A binder at this site has a mixed surface to deal with. Greasy and aromatic side chains lie among charged and polar groups, spread over helices and loops, and covering the first kind must not leave the second without partners. The target is a DUF374 domain-containing protein from Eubacteriales, possibly just one domain of it, and the binder is a nanobody. Every structure and binding outcome here is a computer prediction, with nothing measured at the bench.

Target sequence: MENMAKACLCRLYYGYLRLLEKTVRLEVEMPDIWTKDMPDRGAVIGFWHEDSFLMNLLLRRLSEGRDIAVIVTSDGRGDYIENMIKRCNGKAIRVPDGCRSRDFLRNLIEEAGCPGKTLAAAMDGPLGPRRVPKTLGFYLAEKGKKNFIEVQAGYSRAVCLNWRWDHYRIPLPFTSIKISLKDCGITGDRNAVLPG

Starting nanobody: EVQLVESGGGLVQPGGSLRLSCAASGRTSSIQLVGWFRQAPGQEREFVALIFAIGGLTDYSDSAKGRFTISRDNAKNTVYLQMNSLKPEDTGVYFCAAVTTGYLKYDYWGQGTQVTVSS

Modelled complex:
Amino acid sequence: MENMAKACLCRLYYGYLRLLEKTVRLEVEMPDIWTKDMPDRGAVIGFWHEDSFLMNLLLRRLSEGRDIAVIVTSDGRGDYIENMIKRCNGKAIRVPDGCRSRDFLRNLIEEAGCPGKTLAAAMDGPLGPRRVPKTLGFYLAEKGKKNFIEVQAGYSRAVCLNWRWDHYRIPLPFTSIKISLKDCGITGDRNAVLPG
Amino acid sequence: EVQLVESGGGLVQPGGSLRLSCAASGRTSSIQLVGWFRQAPGQEREFVALIFAIGGLTDYSDSAKGRFTISRDNAKNTVYLQMNSLKPEDTGVYFCAAVTTGYLKYDYWGQGTQVTVSS
């Protein structure tokens, strides 16, 4: 029963994504660094969990000619999310159970250091609190010497699930969506770790 | 507000060991990572080691790898830096610092504890 309900919800979610792909007007405002340098350098992209639905649409646009991987949990939610990421021409990097492996952080740092590799993660994590950023994404950007790009989204019409911790936003068909990729920069690698 | 208090510093001979403690109080649930830094007289403060609050992921400077181990006791809200095989160049004031906002800015700092390695 529970697995059948999950499969049904997954198919409904994909169906709605396909409807949005055909009906939504998606405007993406990209910084100069993204268009001129990012294919060769890559970036770390942070998005708010409330915009996770939108990221499936955005990821398809951003993945053209780029190597983009999304950091996801290794539990059953991660399996669902990974399948959705793959449908959007993305790749998933699974976080080990409990995030206890020293090798996992070292591997992430190595991935962040690869030229042309872009990593994406929800800034406020899988559990929030909403709009409170987690430091892992910024740390990976610093160690990989990559710009941190924040995704900011505006929807002309959306359903906001305000009973959820993340105030999850689901665009309506035929809506206009404006996405700004804000370059949060890289300012001196060592200064990002030190005070001031 | 978060308060950090270092302890465990002292005088030790080369090759010796010390264990530093960083006790956190206040809004400790907001801490996302804790780092250790050190500063020798006339030098810039330098990174030594860090530990993430979730998952216990760690990272070390090149000078600390293999000799220092950072660890955490969540029940006591305390982060430890075990320093082995100490060298005179490890001498300095050791500070712990916390990131709470996520933007990889250490926004809370301890007062520091002196470590002196001398023959």
């Amino acid at each position: 029963m529970e697995n059948m309900a999950k499969a049904c919800l997954c198919r409904l979610y994909y169906g709605y994504l396909r409807l949005l792909e055909k009906t939504v007007r998606l405007e993406v405002e990209m910084p100069d660094i993204w268009t001129k340098d990012m294919p060769d350098r890559g970036a770390v992209i942070g998005f708010w969990h409330e915009d996770s639905f939108l990221m499936n649409l955005l990821l398809r646009r951003l993945s053209e000619g780029r190597d983009i991987a999304v950091i996801v949990t290794s539990d059953g939610r991660g399996d669902y999310i990974e399948n959705m990421i793959k449908r959007c021409n993305g790749k998933a990097i699974r976080v080990p159970d409990g995030c206890r492996s020293r090798d996992f952080l070292r591997n992430l740092i190595e991935e962040a250091g690869c030229p042309g590799k872009t990593l994406a993660a929800a800034m406020d994590g899988p559990l929030g609190p909403r709009r409170v950023p987690k430091t892992l994404g910024f740390y990976l950007a610093e160690k990989g010497k990559k710009n941190f790009i924040e995704v900011q989204a505006g929807y002309s019409r959306a359903v906001c699930l305000n009973w959820r911790w993340d105030h999850y936003r689901i665009p309506l068909p035929f809506t206009s969506i404006k996405i700004s990729l804000k370059d949060c920069g890289i300012t001196g690698d060592r200064n990002a770790v030190l005070p001031g | 507000e978060v308060q950090l208090v270092e302890s465990g510093g002292g005088l030790v001979q080369p090759g010796g060991s010390l264990r530093l403690s960083c006790a956190a109080s206040g809004r400790t649930s907001s801490i996302q990572l804790v780092g250790w830094f050190r500063q020798a007289p006339g030098q810039e403060r330098e990174f030594v080691a860090l530990i993430f609050a979730i998952g216990g992921l760690t990272d070390y400077s090149d000078s600390a790898k293999g000799r220092f181990t950072i660890s955490r006791d969540n029940a006591k809200n305390t982060v430890y830096l075990q320093m082995n095989s100490l060298k005179p160049e490890d001498t300095g004031v050791y500070f712990c610092a916390a990131v709470t906002t996520g933007y990889l800015k250490y926004d809370y700092w301890g007062q520091g504890t002196q470590v002196t390695v001398s023959s």

Residues are numbered sequentially along each chain, not by an antibody scheme. Each trial makes its substitutions in the running best, which at first is the starting nanobody.

How does F52S, in the binder's CDR2, change binding? It sharply erodes predicted binding. F52 lies against the target's helical residues T135, L136 and Y139, whereas the serine variant has no reliable placement. A small hydroxyl side chain probably cannot replace the broad nonpolar face of the ring.

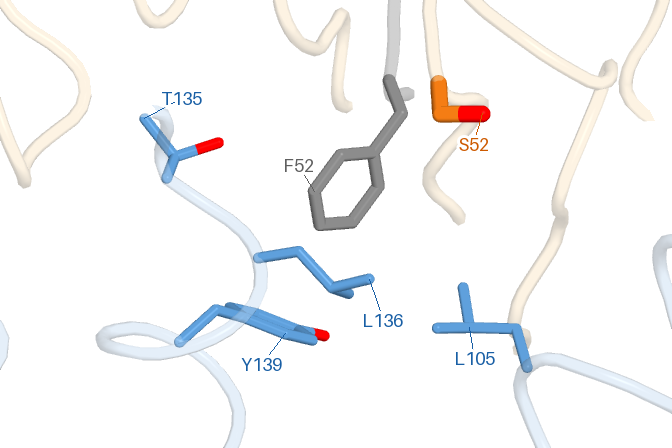
F52S is shown near target L105, T135, L136 and Y139, with the old side chain gray, the new one orange and target residues blue. These views use one predicted model apiece and draw its polar contacts as dashes; the discussion ignores those that don't recur across predictions.

Does the L33A variant, altered in CDR1, hold the target more tightly? Seemingly not; its predicted grip stays similar. L33 rests on target T135, which alanine only grazes. The binder shifts, bringing its L57, D59 and Y103 against target F104, I109 and L194, respectively, which may offset the loss. The running best is unchanged.

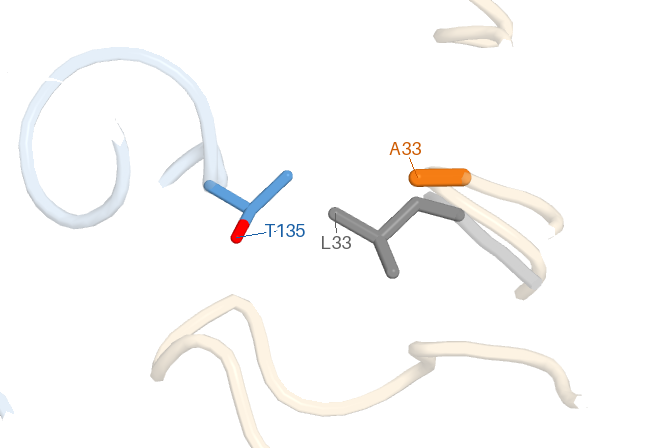
L33A is shown beside target T135.

Does D59W, in CDR2, cost us any binding? Yes, a great deal is predicted to be lost. D59 touches and hydrogen-bonds to target Y139 and forms a salt bridge with target K143. Tryptophan removes the charge and adds much bulk, either of which could explain why the variant finds no convincing fit.

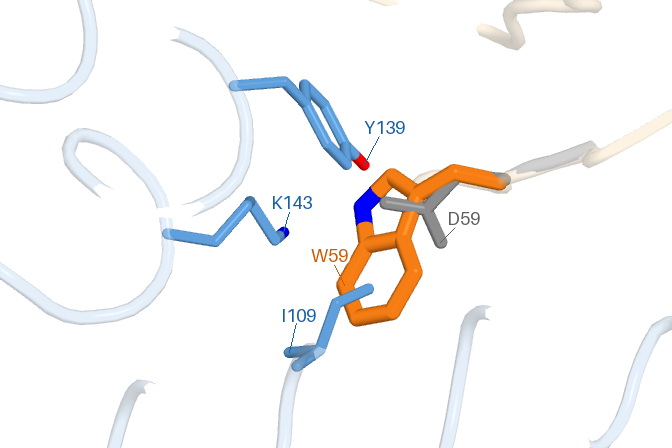
D59W is laid onto the earlier pose near target I109, Y139 and K143.

Would the CDR2 pair L57Y and D59Q strengthen, weaken or preserve binding? It weakens it greatly, by the computed estimate. Before the change, L57 leans on target L105, and D59 engages target Y139 and K143; afterwards, no dependable arrangement emerges. Tyrosine enlarges a nonpolar contact residue and glutamine removes a charge, but their effects cannot be separated.

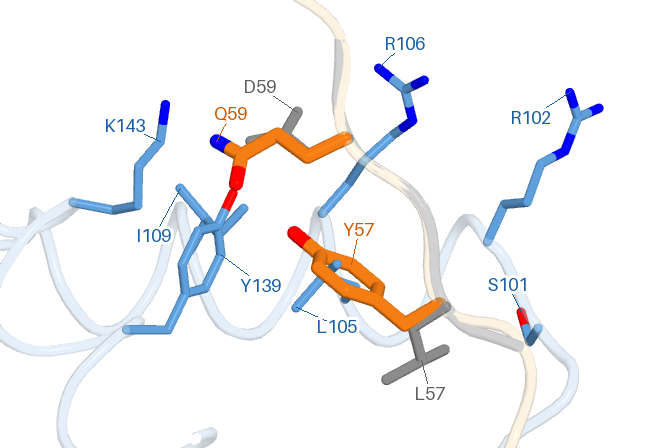
L57Y and D59Q are laid onto the earlier pose near target L105, R106, I109, Y139 and K143.

What does L50P, in CDR2, do to binding? It boosts predicted binding, and this variant becomes the running best. Proline sits against target Y139 as leucine does, while binder L57 reaches target F104 and binder D59 reaches target I109. The compact ring may let its neighbors settle closer. However, those gains also appear with L33A, so they are not a full explanation.

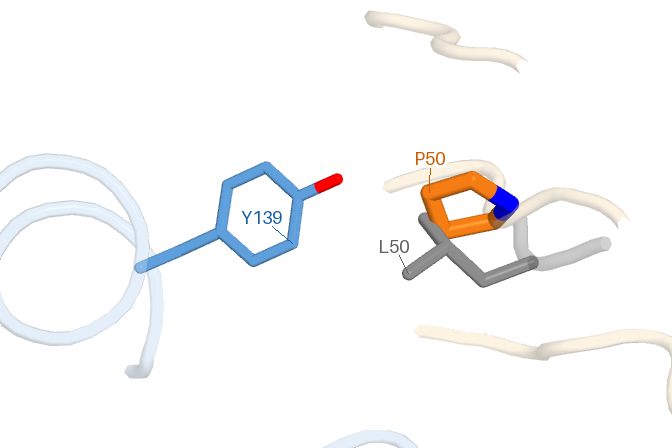
L50P is shown beside target Y139.

Does the variant with L57N and D59S grip more tightly? Seemingly not; its modelled grip loosens drastically, and we stay with the running best. There, L57 nestles among target S101, F104, L105 and L136, while D59 touches target L105 and I109 and hydrogen-bonds to Y139. The variant cannot be placed with confidence. Lost nonpolar surface, lost charge or both could be responsible.

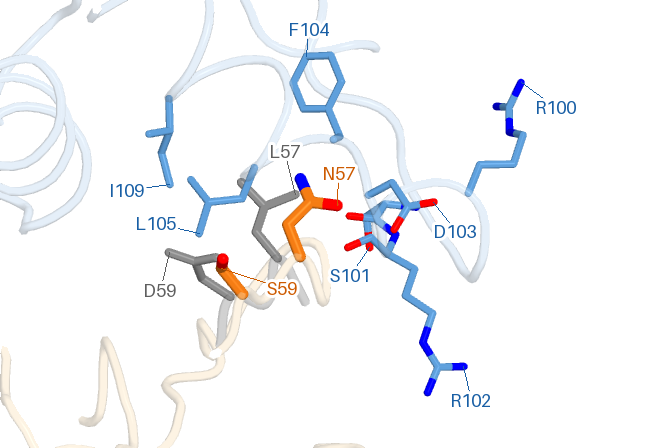
L57N and D59S are laid onto the earlier pose near target S101, F104, L105 and I109.

Is there a binding cost to Y103P, in CDR3? No, it gains predicted binding and joins L50P in the running best. Tyrosine contacts target P133 and F138; proline keeps F138 and trades P133 for L194. Elsewhere, binder Q32 gains a hydrogen bond to target T135, and target R106 gains a salt bridge with binder D59 and a hydrogen bond with the backbone of binder Y60. Binder L33 leaves T135. Proline may hold the loop in a favorable shape while still offering a nonpolar surface.

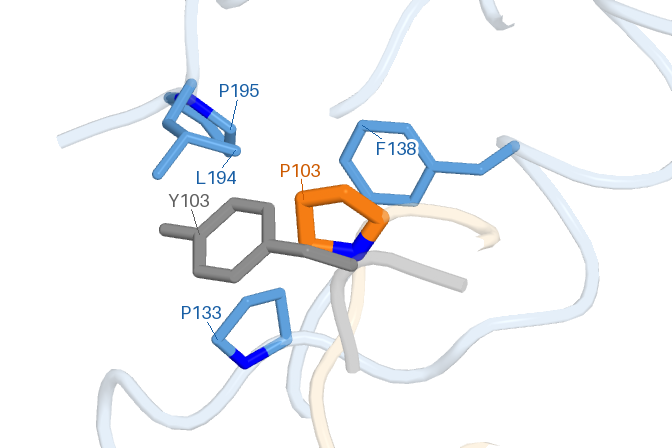
Y103P is shown with target P133, F138, L194 and P195.

What is our best estimate for G56R and D59N together, both in CDR2? They weaken binding severely, by this prediction. G56 has no steady target contact, and arginine merely brushes target F138 and C184. D59 lies against target L105, R106 and I109, pairing with the charge of R106. N59 instead touches target W48 and hydrogen-bonds to R131, because the binder sits differently altogether. New hydrogen bonds need not mean a better design, and neither substitution can be blamed alone.

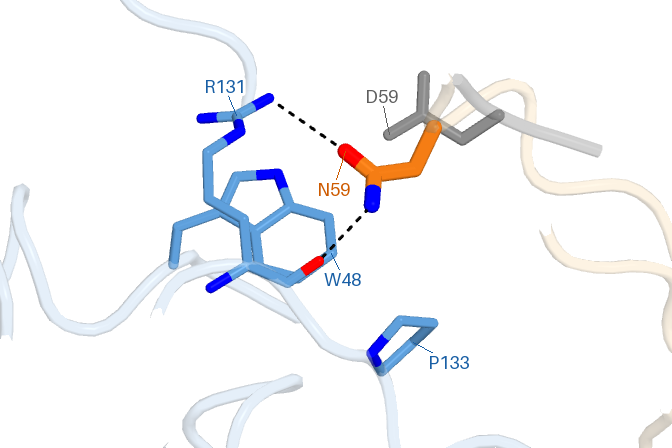
D59N is shown near target W48, R131 and P133, with the old binder laid onto the new pose.

How do P50R in CDR2 and L104F in CDR3 change binding? Together they erode predicted binding heavily. P50 and L104 both press on target Y139, and L104 also meets target E142. With both side chains enlarged, and one now charged, no credible complex forms in the model. Crowding around Y139 is plausible, though the trial does not isolate either change.

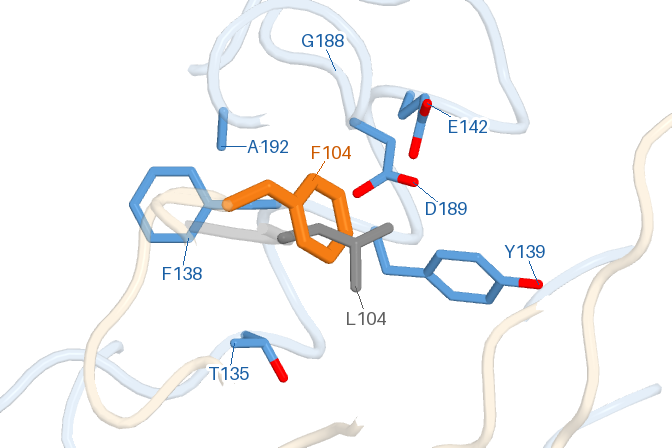
L104F is shown near target T135, F138, Y139 and E142.

Does the D59G variant hold on more firmly? Seemingly not; its predicted hold is far weaker, and its position is uncertain. Glycine has no side chain to reproduce the aspartate's packing on target L105, R106 and I109 or its salt bridge with R106. Since both tryptophan and glycine fare badly, excess bulk cannot be the whole story. The aspartate itself seems to contribute.

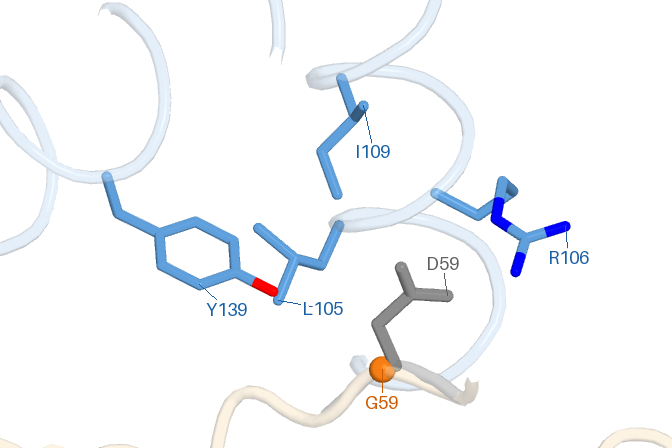
D59G is laid onto the earlier pose near target L105, R106, I109 and Y139.

Does F52M cost anything in binding? Yes, the computed loss is large. F52 fits among target L105, T135, L136 and Y139, but the binder shifts and methionine ends up against target L12, Y13 and Y16. Binder Q32 loses a hydrogen bond to T135, and binder I54 and D59 come away from target K134 and R106. Taken with F52S, this suggests that the position needs a flat, rigid ring, and that being nonpolar is not enough.

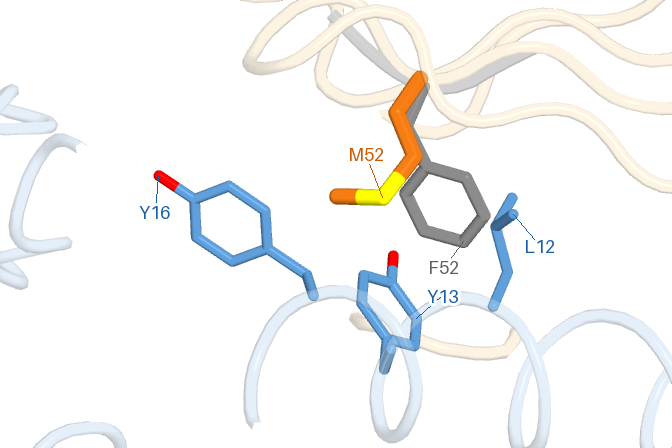
F52M is shown near target L12, Y13 and Y16, with the old binder laid onto the new pose.

Should we expect Q32D in CDR1 and G102Q in CDR3 to strengthen, weaken or preserve binding? They strengthen it, by this estimate, and both enter the running best. Like Q32, D32 touches target K134 and T135 and hydrogen-bonds to T135, including its backbone, though the bond to the target's P133 backbone goes. Q102 gives up glycine's backbone hydrogen bonds to P133 and T135 and rests on target L194.

Binder T101 now reaches target V132, and binder D59 leaves R106 to pack on and hydrogen-bond to Y139. Binder I54 loses K134. A negative charge may suit the neighborhood of K134, but the credit belongs to the pair.

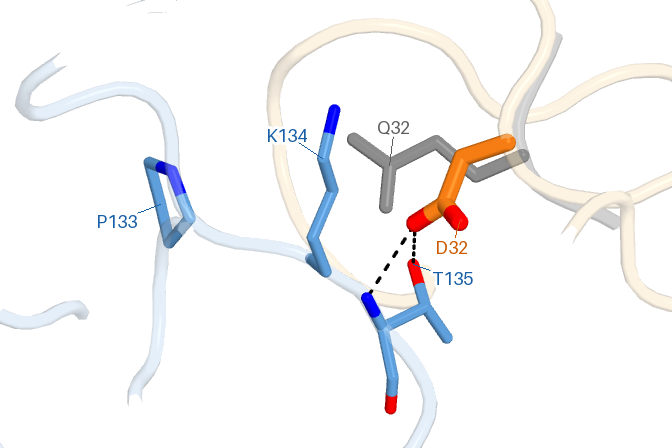
Q32D is shown with target P133, K134 and T135.

What does P103R do to binding? It erodes it markedly in the prediction. Here P103 lies on target P133 and F138, while arginine scarcely reaches F138. Binder F47 also loses target Y139, and binder L104 loses target T135. This nonpolar patch accepts tyrosine or proline, so a long, flexible, charged side chain is probably a poor match.

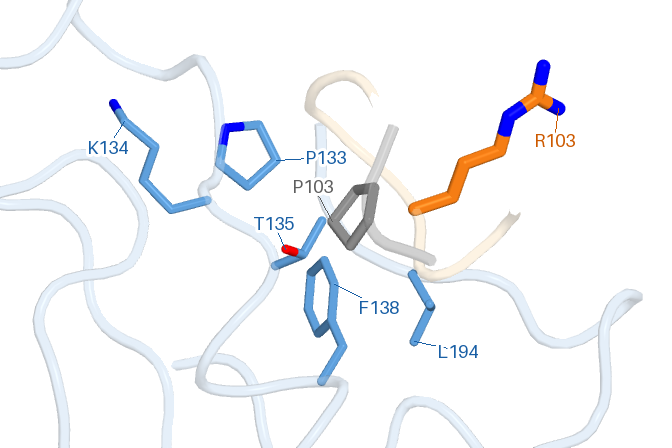
P103R is shown near target P133, K134, T135, F138 and L194.

Does the T101L variant, changed in CDR3, cling more tightly? Seemingly not; its modelled grip slackens greatly. T101 sits against target V132, and the leucine variant has no trustworthy placement. Leucine might seem a natural partner for valine, but it is larger than threonine and lacks the hydroxyl. The contacts do not reveal which difference matters.

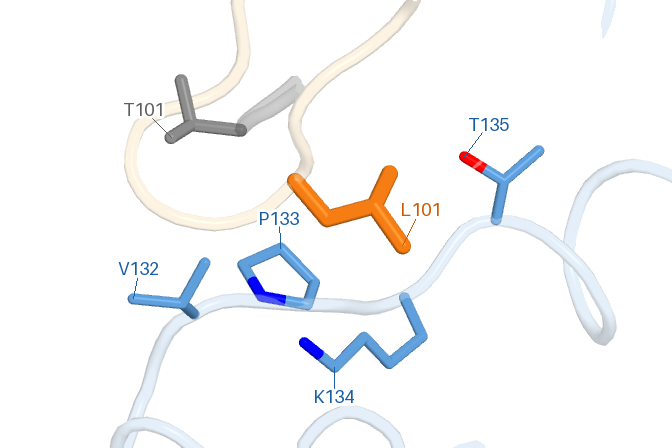
T101L is laid onto the earlier pose near target V132, P133, K134 and T135.

Does L57N on its own cost us binding? Yes, much of the predicted binding is lost. Leucine fills a greasy patch formed by target V95, F104, L105 and L136, of which asparagine retains only L105. Binder F47 and D59 also stop packing on target Y139, and binder T101 leaves target V132. A polar amide is similar to leucine in size, so the patch probably wants nonpolar character.

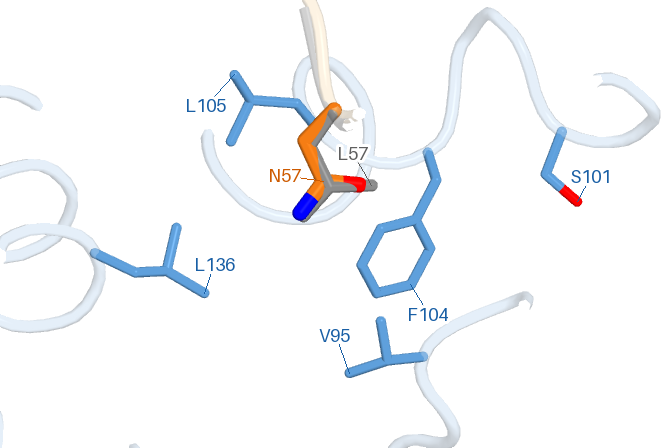
L57N is shown with target V95, S101, F104, L105 and L136.

Would D32L strengthen, weaken or preserve binding? It weakens it greatly, by the computed estimate. D32 lies against target K134 and hydrogen-bonds to T135, and with leucine the model settles on no clear fit. Glutamine and aspartate can both accept hydrogen bonds through their side chains and leucine cannot, which likely explains the difference.

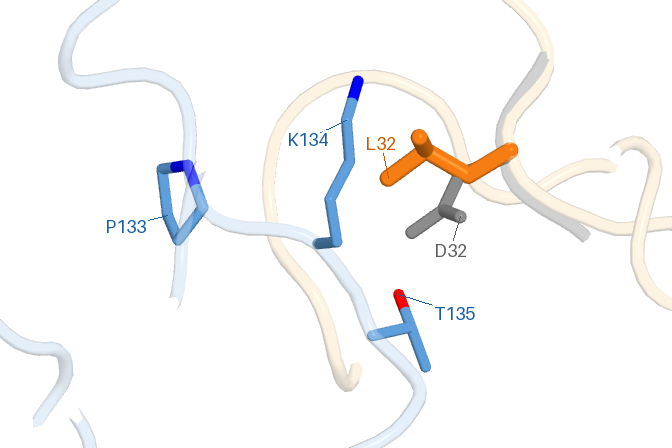
D32L is laid onto the earlier pose near target P133, K134 and T135.

The best design overall carries Q32D, L50P, G102Q and Y103P. It is predicted to bind far better than the starting nanobody, with a confidently modelled interface.

Final nanobody: EVQLVESGGGLVQPGGSLRLSCAASGRTSSIDLVGWFRQAPGQEREFVAPIFAIGGLTDYSDSAKGRFTISRDNAKNTVYLQMNSLKPEDTGVYFCAAVTTQPLKYDYWGQGTQVTVSS

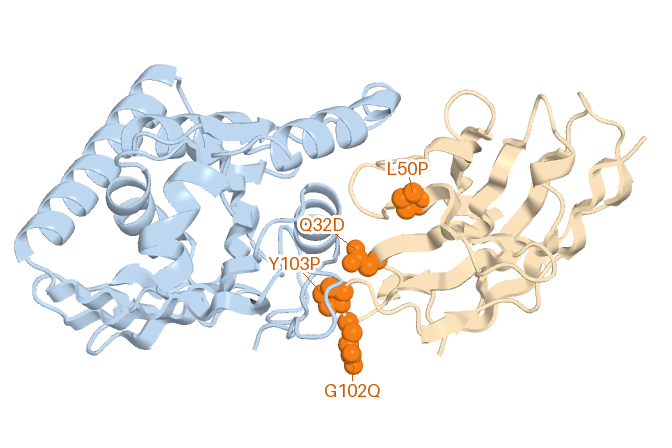
The final complex is shown with the target pale blue, the binder pale orange and the side chains that differ from the start as orange spheres.

The predictions favor a nonpolar core in CDR2: aromatic F52 against target L105, T135, L136 and Y139, aliphatic L57 in the patch around target F104, and compact P50 beside Y139. Binder F47 and L104 also cover Y139. In CDR3, they favor proline at 103 against target P133 and F138, and threonine at 101 against target V132.

The favored polar anchors are a hydrogen-bond acceptor at binder position 32, facing target T135, and aspartate at 59, which bonds to target Y139 in the final design. D32 and Q102 are supported only as a pair, while the side chain of L33 appears dispensable in the starting design.

The predictions argue against serine or methionine at 52, asparagine at 57, leucine at 32 or 101, arginine at 103, and enlarging 50 and 104 together. They also disfavor replacing D59, since every variant that does so, alone or in combination, fares far worse.